Student: The target is a PRC-barrel domain-containing protein from Halanaerobium, or possibly one domain of it, and the binder is a 90-residue minibinder.

Target sequence: MLRKLNDLKGFTVQGKKKELGKASDFYFDQDHFVLRYLVLETDGWLKQEQTLISTDEIEAVDYNKKEIKTAMTAEELENGPSLEKNKPISKIMEEKVVKYYDWPLYWASSTPGGVPTIPAGTKMREKLFDFETLTDEEKQEKEEELDSNLRSLNEISGYEIQAVDKSFAKVKDLFVDEEDWLIRYLLIDTRKILPAKKVIIAPEWIRHISWDRKQVFIKKSKKEIKNAPKYKEDDAEKLVDREYEKDLYDYYDEPEYW

Starting binder: MDAEEAFEDYRAGRYPDWGDAVRAIIRVLRRHGLDEEAAEYLEGYGRSLNDDRRSQIRNLRFYLQFLPRYPQLREARRILRAELARLKAQ

Here is the predicted structure of the unmutated complex.
Amino acid sequence: MLRKLNDLKGFTVQGKKKELGKASDFYFDQDHFVLRYLVLETDGWLKQEQTLISTDEIEAVDYNKKEIKTAMTAEELENGPSLEKNKPISKIMEEKVVKYYDWPLYWASSTPGGVPTIPAGTKMREKLFDFETLTDEEKQEKEEELDSNLRSLNEISGYEIQAVDKSFAKVKDLFVDEEDWLIRYLLIDTRKILPAKKVIIAPEWIRHISWDRKQVFIKKSKKEIKNAPKYKEDDAEKLVDREYEKDLYDYYDEPEYW
Amino acid sequence: MDAEEAFEDYRAGRYPDWGDAVRAIIRVLRRHGLDEEAAEYLEGYGRSLNDDRRSQIRNLRFYLQFLPRYPQLREARRILRAELARLKAQ
């Protein structure tokens, strides 16, 4: 079932023995669009005030209780690496955190502890992203961005959509599948004039994300995006069904992923 | 035999273990020209054969995070999603 990440913000994070705090943000990796961590905001029992919990440690999400359940304990988190508030998470810091907690090294081709390696992830990403269609400037910008593979929900929210022809809309939310933590869609707010229309796009249709410009560059034209099947923003939990997805993929003439 | 049929046979007890279902998935990968990926899956699977339930869940989740990048593998993806849900329900 697909869920909006903004709906999970503020959920209580319930540890094995006690409530640990609240989920204040989420990090995904930009290479594979997989949700990797929640940002735990404590209410003062943790010196650093914030820490990461891997989505691998999440046992369940209870939408009725607004809770995210984990087997982690306060003691495990107290001794973990400190994160600096309001700073991006570098690759060096992510390596420290992952090694300390023995979390999956999802970027490595060989993972200690018997976790299957993801085959040549760089080559697989190149097959999904048509890197050869980027302009030279876009290629250079991607290489010069921060030495970080992680991007946050709070950061990408409000980024402008740059269609192939012009910019016009903003990222509103992300849809995640809680079974595998894969980000399936970006929710796009196309509001300029009533009636408002929200549409969704798949990460596979992204050419490039510019963190410096706060823009998401899309392989589709403004006209194509605006005329896509309307996303119904009714009562939230089942708004992306298979019938809507079939219409969306037929409209874009894209292969079904399901 | 296709990957969905192989997995249904595993659930019905017609396969001795999960390995036969994974071999069927590797056949699908090779049919789509993903021979290097198929070899890496087989090697990764072999390292996980005796893992506990939590490690098997972690491994299946990683396979699923990989497979959405190959739309031609959607049948294999559905099978892995069903197995993941089954393990989590235990």

Where do they meet?

Tutor: At a site made largely of target loops. It has acidic patches at D56 and E57 and from D177 to D180, and a more nonpolar stretch that includes P104, V115, P116 and P119. Every structure here is computed, and every effect on binding is a judgment drawn from the predicted interface rather than a measurement.

Student: Binder F62 rests against target P104 and V115, and binder F66 against target P119 and M124. Are the replacements F62Y and F66E bad news for binding?

Tutor: Yes, bad news in the prediction, so we keep the starting sequence as the working design. No reliable pose emerges. Putting a charge against nonpolar residues may be costly, but the two replacements can't be separated.

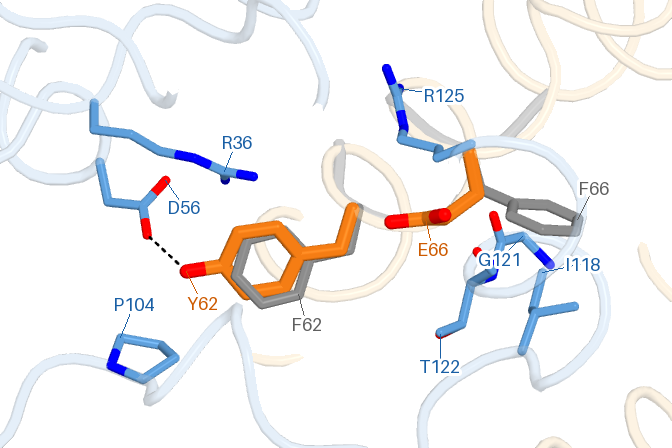
F62Y and F66E, with old side chains gray, new ones orange and target residues blue, including P104, I118 and R125. These views use one predicted model apiece and draw its polar contacts as dashes; the text follows the consensus of the predictions, so the two can differ.

Student: Binder R47 grazes target G114 and T117. Does R47Y impair binding?

Tutor: No, it improves predicted binding and enters the working design. The tyrosine only brushes target G113. Elsewhere, binder R61 gains packing against target W181, while binder N59 loses target P116. The tyrosine's own contacts don't explain the gain.

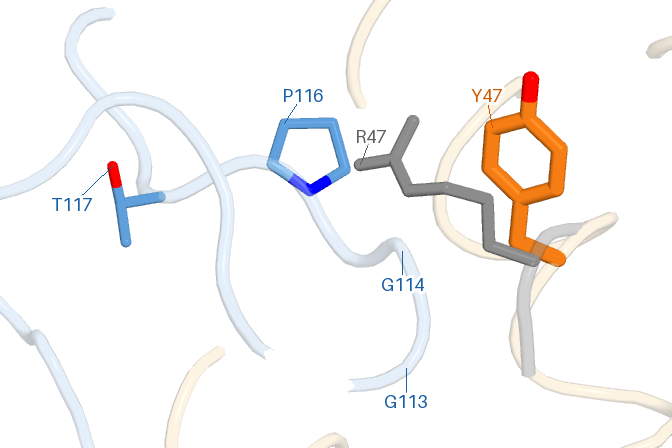
R47Y beside target G113, G114, P116 and T117.

Student: Binder A85 has no steady contact, and binder K88 forms a salt bridge with target E179. Is the design with A85V and K88R worse than the working design?

Tutor: No, it is predicted to be better, and both carry forward. V85 lies against target E179, while R88 keeps the bridge and adds a hydrogen bond to the backbone of target E59. The pose shifts too, letting binder E40 bond to target S110 and T111. Valine's extra bulk and arginine's additional hydrogen-bond donors could each contribute.

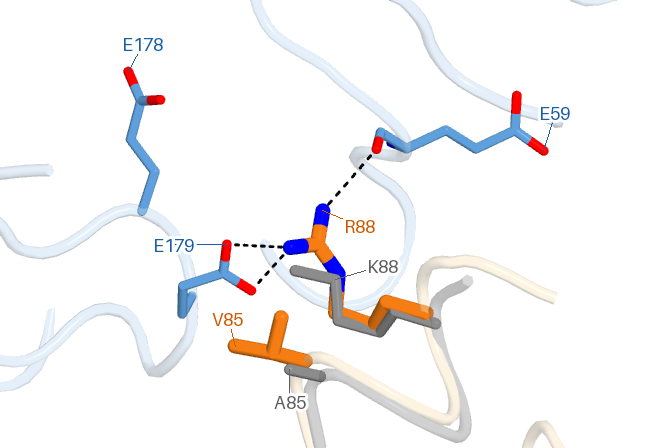
A85V and K88R with target E59, E178 and E179.

Student: So binder R88 holds target E59 and E179. Is R88Y likely to be harmful?

Tutor: Yes, the predicted harm is large, and arginine stays. The binder can't be placed with confidence. Tyrosine has no positive charge, which probably matters beside these glutamates, since both lysine and arginine form the salt bridge.

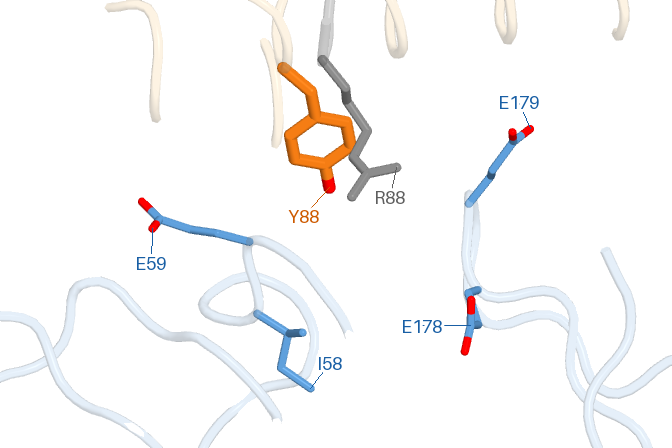
R88Y near target I58, E59, E178 and E179.

Student: Binder E36 skims target T111, and binder L64 sits against target D180. Tighter or looser after E36A and L64D?

Tutor: Much looser, by prediction, so neither is kept. There is no dependable pose to inspect. Repulsion between the new aspartate and target D180 is plausible, though E36A may share the blame.

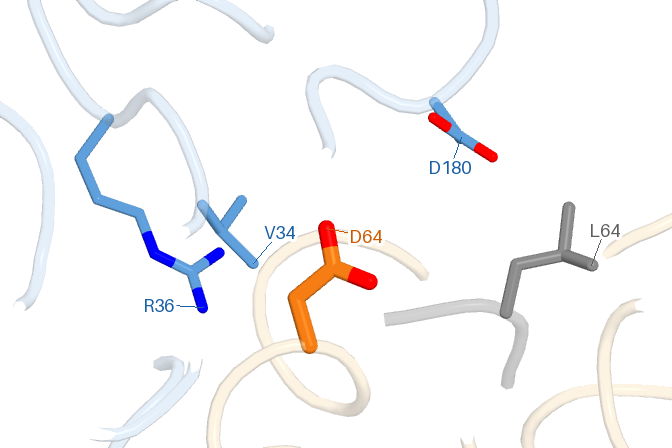
L64D laid onto the earlier design's pose, with target V34, R36 and D180.

Student: Binder Q65 touches target V34 and hydrogen-bonds to the target's R36 and D180 backbone. Binder P71 meets target P255 in the starting model. Are Q65Y and P71N bad news?

Tutor: Yes, very bad news for modelled binding, and both are dropped. The pose becomes uncertain. A bulky ring probably can't reproduce the bonds of glutamine's amide, which both donates and accepts. Losing proline might also loosen the binder's loop.

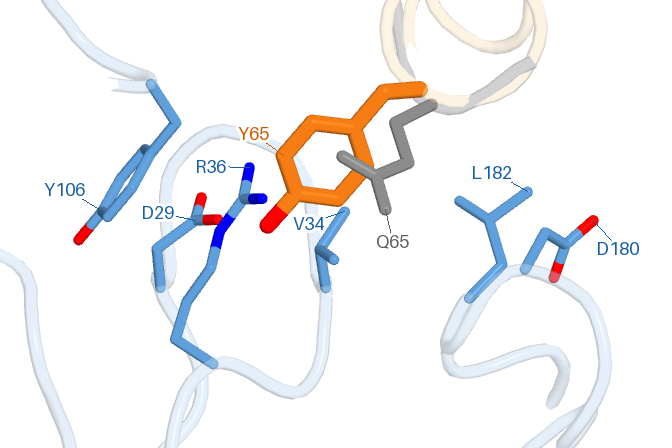
Q65Y laid onto the earlier design's pose, among target V34, R36, Y106 and D180.

Student: Binder A3 has no steady contact, and binder E37 just reaches target P112. Do A3L and E37R impair binding?

Tutor: No, they greatly improve computed binding, and both join the working design. L3 still has no steady partner, while R37 packs against target V115. In a shifted pose, binder Y41 meets target P116, and binder R69 and R74 hydrogen-bond to target H32 and the E256 backbone, respectively. Binder E40 loses its bonds to target S110 and T111. The gain may come from this resettling, but neither replacement is tested alone.

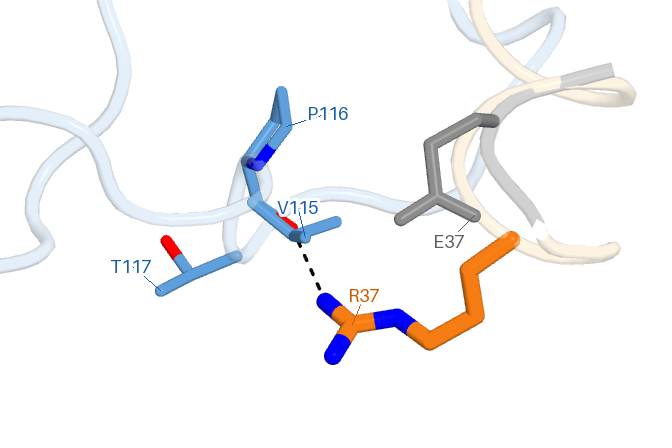
E37R with target V115, P116 and T117, the old binder laid onto the new pose.

Student: Back to binder L64, against target D180. Is the L64Y design worse than the working design?

Tutor: Yes, it is predicted to be far worse, so leucine stays. Tyrosine touches target D180 and L182 and hydrogen-bonds to target R184. However, binder R77 now approaches the like-charged R184, and binder R74 and L84 lose packing against target Y257 and E179. The larger ring may gain local contacts at its neighbours' expense.

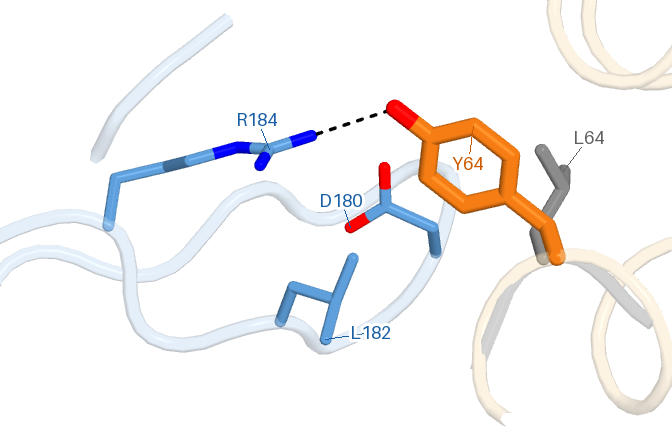
L64Y with target D180, L182 and R184.

Student: Binder D17 has no steady contact, and binder P68 leans on target L182. Are D17N and P68N likely to be harmful?

Tutor: No, likely beneficial according to the prediction, and both are kept. N68 retains target L182 and adds hydrogen bonds to target R184 and E204, while binder Y45 gains target G121. An amide suits that oppositely charged pair because it can bond to both. N17 finds no steady partner, which makes P68N the likelier cause without proving it.

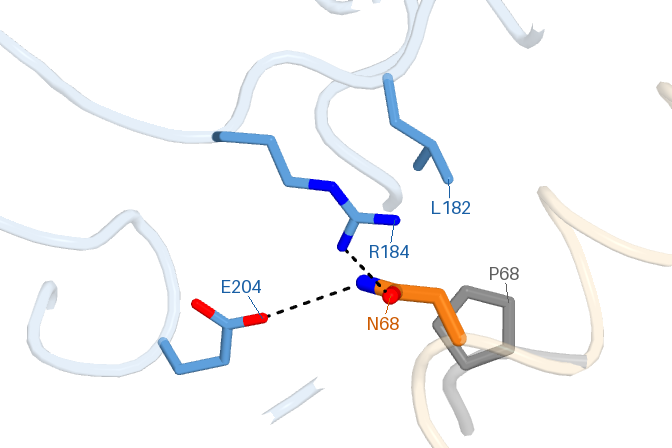
P68N with target L182, R184 and E204.

Student: Binder S48 lightly touches target A120 and G121. Tighter or looser after S48G?

Tutor: Neither, really, as computed, and the working design keeps serine. Glycine makes no steady contact. Binder Y45 loses target G121, while binder R81 gains a salt bridge to target D180. The serine side chain seems to contribute little.

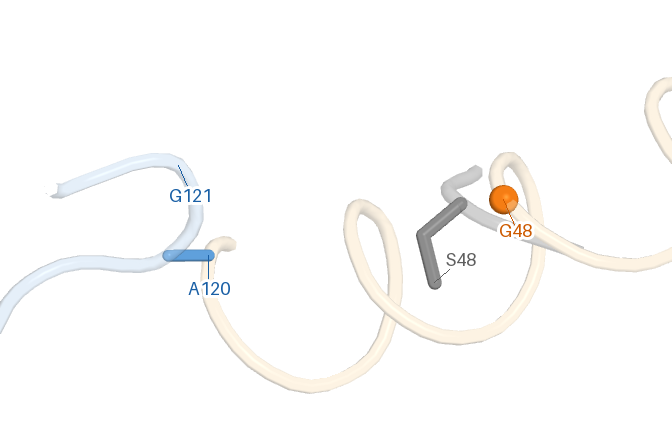
S48G beside target A120 and G121.

Student: Binder Y45 packs against target P104, A120 and G121, with a backbone-to-backbone hydrogen bond to A120. Binder R81 forms a salt bridge with target D177 and touches E179. Are Y45F and R81T bad news?

Tutor: Yes, predicted binding falls sharply, and neither is kept. F45 only grazes target P104, and T81 has no steady contact. Threonine lacks the reach and charge for the acidic loop, and the tyrosine hydroxyl may help seat the ring. Either loss could matter.

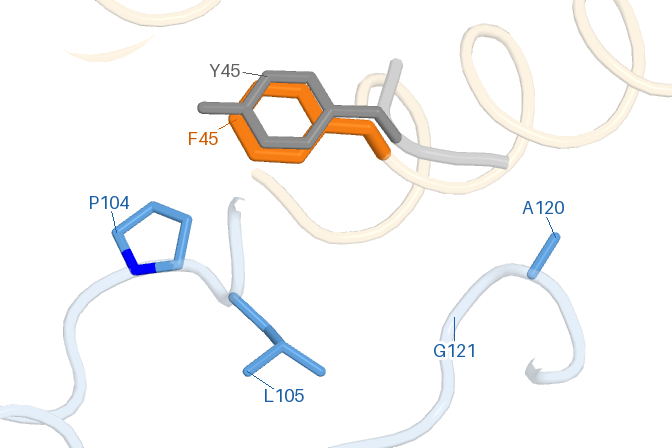
Y45F with target P104, L105, A120 and G121.

Student: Binder L84 rests on target E179. Does L84K impair binding?

Tutor: Yes, modelled binding is impaired, so leucine remains. Lysine forms a salt bridge with target E179 and bonds to its backbone. Binder R61 loses its own bond to that backbone and its packing against target W181, and binder V85 loses E179. New salt bridges from binder R61 and R81 to target D56 and D180 apparently don't compensate. Lysine may be competing for a partner that is already well served.

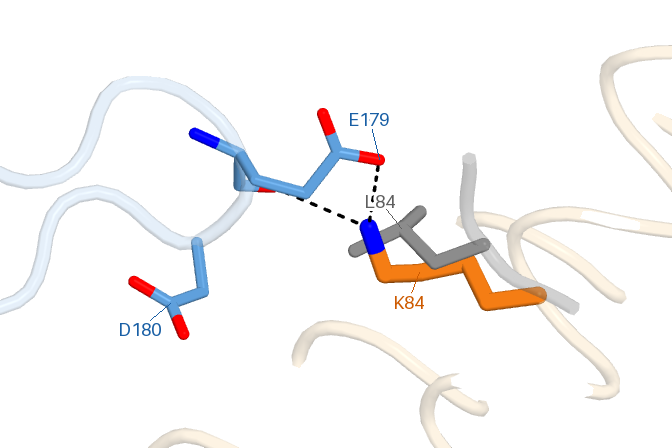
L84K beside target E179 and D180.

Student: Binder Y45 lies on target P104, A120 and G121, and binder R78 brushes target W258. Is the design with Y45D and R78E worse?

Tutor: Yes, it is predicted to be worse, and both are set aside. D45 scarcely reaches target A120 and G121, although E78 packs against target W258 and binder Y47 picks up target P104. A short, charged side chain probably covers this nonpolar patch poorly, but the charge reversal at binder position 78 could also count.

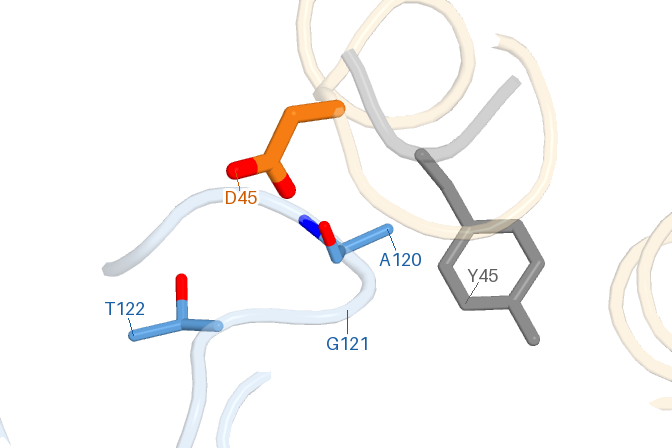
Y45D with target A120, G121 and T122, the old binder laid onto the new pose.

Student: Binder N68 touches target L182 and bonds to R184 and E204, while binder R69 packs against and bonds to target H32. Are N68L and R69E likely to be harmful?

Tutor: Yes, harm is predicted, and the working design is unchanged. L68 touches target H32 and L182, but its side chain can't hydrogen-bond. E69 keeps target H32 and adds S109. Losing the amide's bonds is a plausible cost, though binder Y45 also loses packing and binder R74 loses its bridge to target E256.

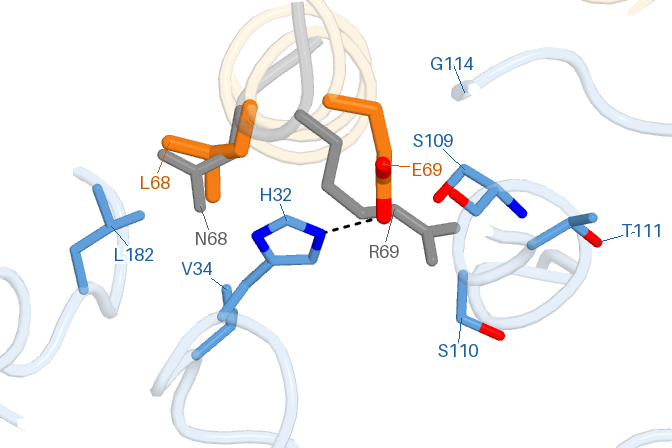
N68L and R69E with target H32, S109 and L182, the old binder laid onto the new pose.

Student: Binder R37 lies against target V115, and binder E40 now has no steady contact. Tighter or looser after R37D and E40R?

Tutor: Neither, really, in the prediction, so they aren't adopted. D37 still meets target V115, and R40 has no steady partner. This suggests that binder position 37 needn't be positive, although the two opposite charge changes might offset each other.

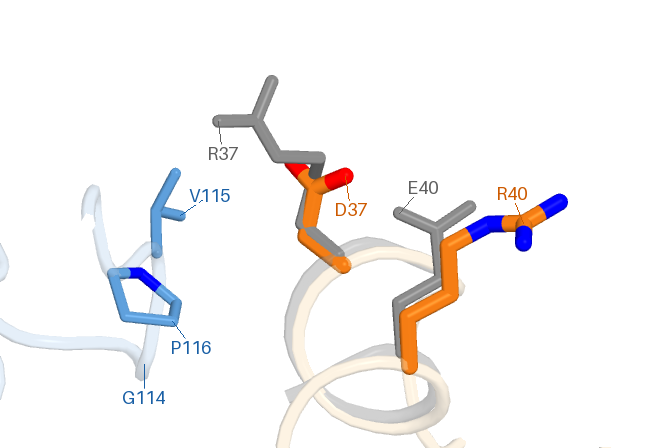
R37D and E40R near target G114, V115 and P116.

Student: Binder Y41 sits among target S109, P116, P119 and A120, and binder L64 against target D180. Are Y41W and L64H bad news?

Tutor: Yes, bad news for expected binding, and neither carries forward. W41 trades target S109 for W107 and A108, and H64 hydrogen-bonds to target D180 and R184. Binder L84 loses target E179, as it does with L64Y. A ring at binder position 64 may unsettle that packing, though tryptophan could also be responsible.

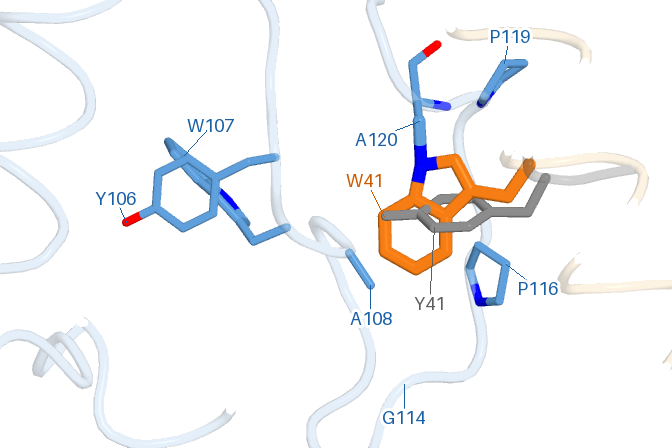
Y41W among target W107, A108, P116, P119 and A120.

Student: Which design is best overall?

Tutor: The one carrying A3L, D17N, E37R, R47Y, P68N, A85V and K88R. It is predicted to bind far better than the starting binder, with a confidently modelled interface.

Final binder: MDLEEAFEDYRAGRYPNWGDAVRAIIRVLRRHGLDERAAEYLEGYGYSLNDDRRSQIRNLRFYLQFLNRYPQLREARRILRAELVRLRAQ

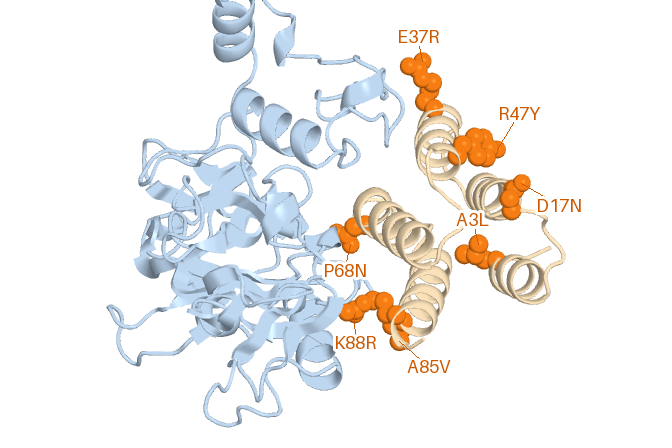
The final complex, with the target pale blue, the binder pale orange and side chains that differ from the start as orange spheres.

Student: What does this target want from a binder?

Tutor: The predictions favor arginines facing its acidic patches: binder R54 and R58 at target D56 and E57, binder R61, R81 and R88 along target D177 to D180, and binder R74 at target E256. Alongside them, they favor aliphatic packing from binder L64, L84 and V85, even against acidic residues.

They also favor amides at binder Q65 and N68, bonding to target R36, R184 and E204, and aromatic rings at binder Y41, Y45 and F62 against the target's proline-rich stretch. Much of that evidence comes from contacts and paired replacements, so individual contributions remain uncertain. Binder positions 37, 40 and 48 appear more tolerant.

In the binder, the predictions argue against removing the charge at 88, putting lysine at 84, placing a ring or an acid at 64, or giving up Y45, Q65, N68 or R81. An extra hydrogen bond or salt bridge is a poor trade here when it disturbs the surrounding packing.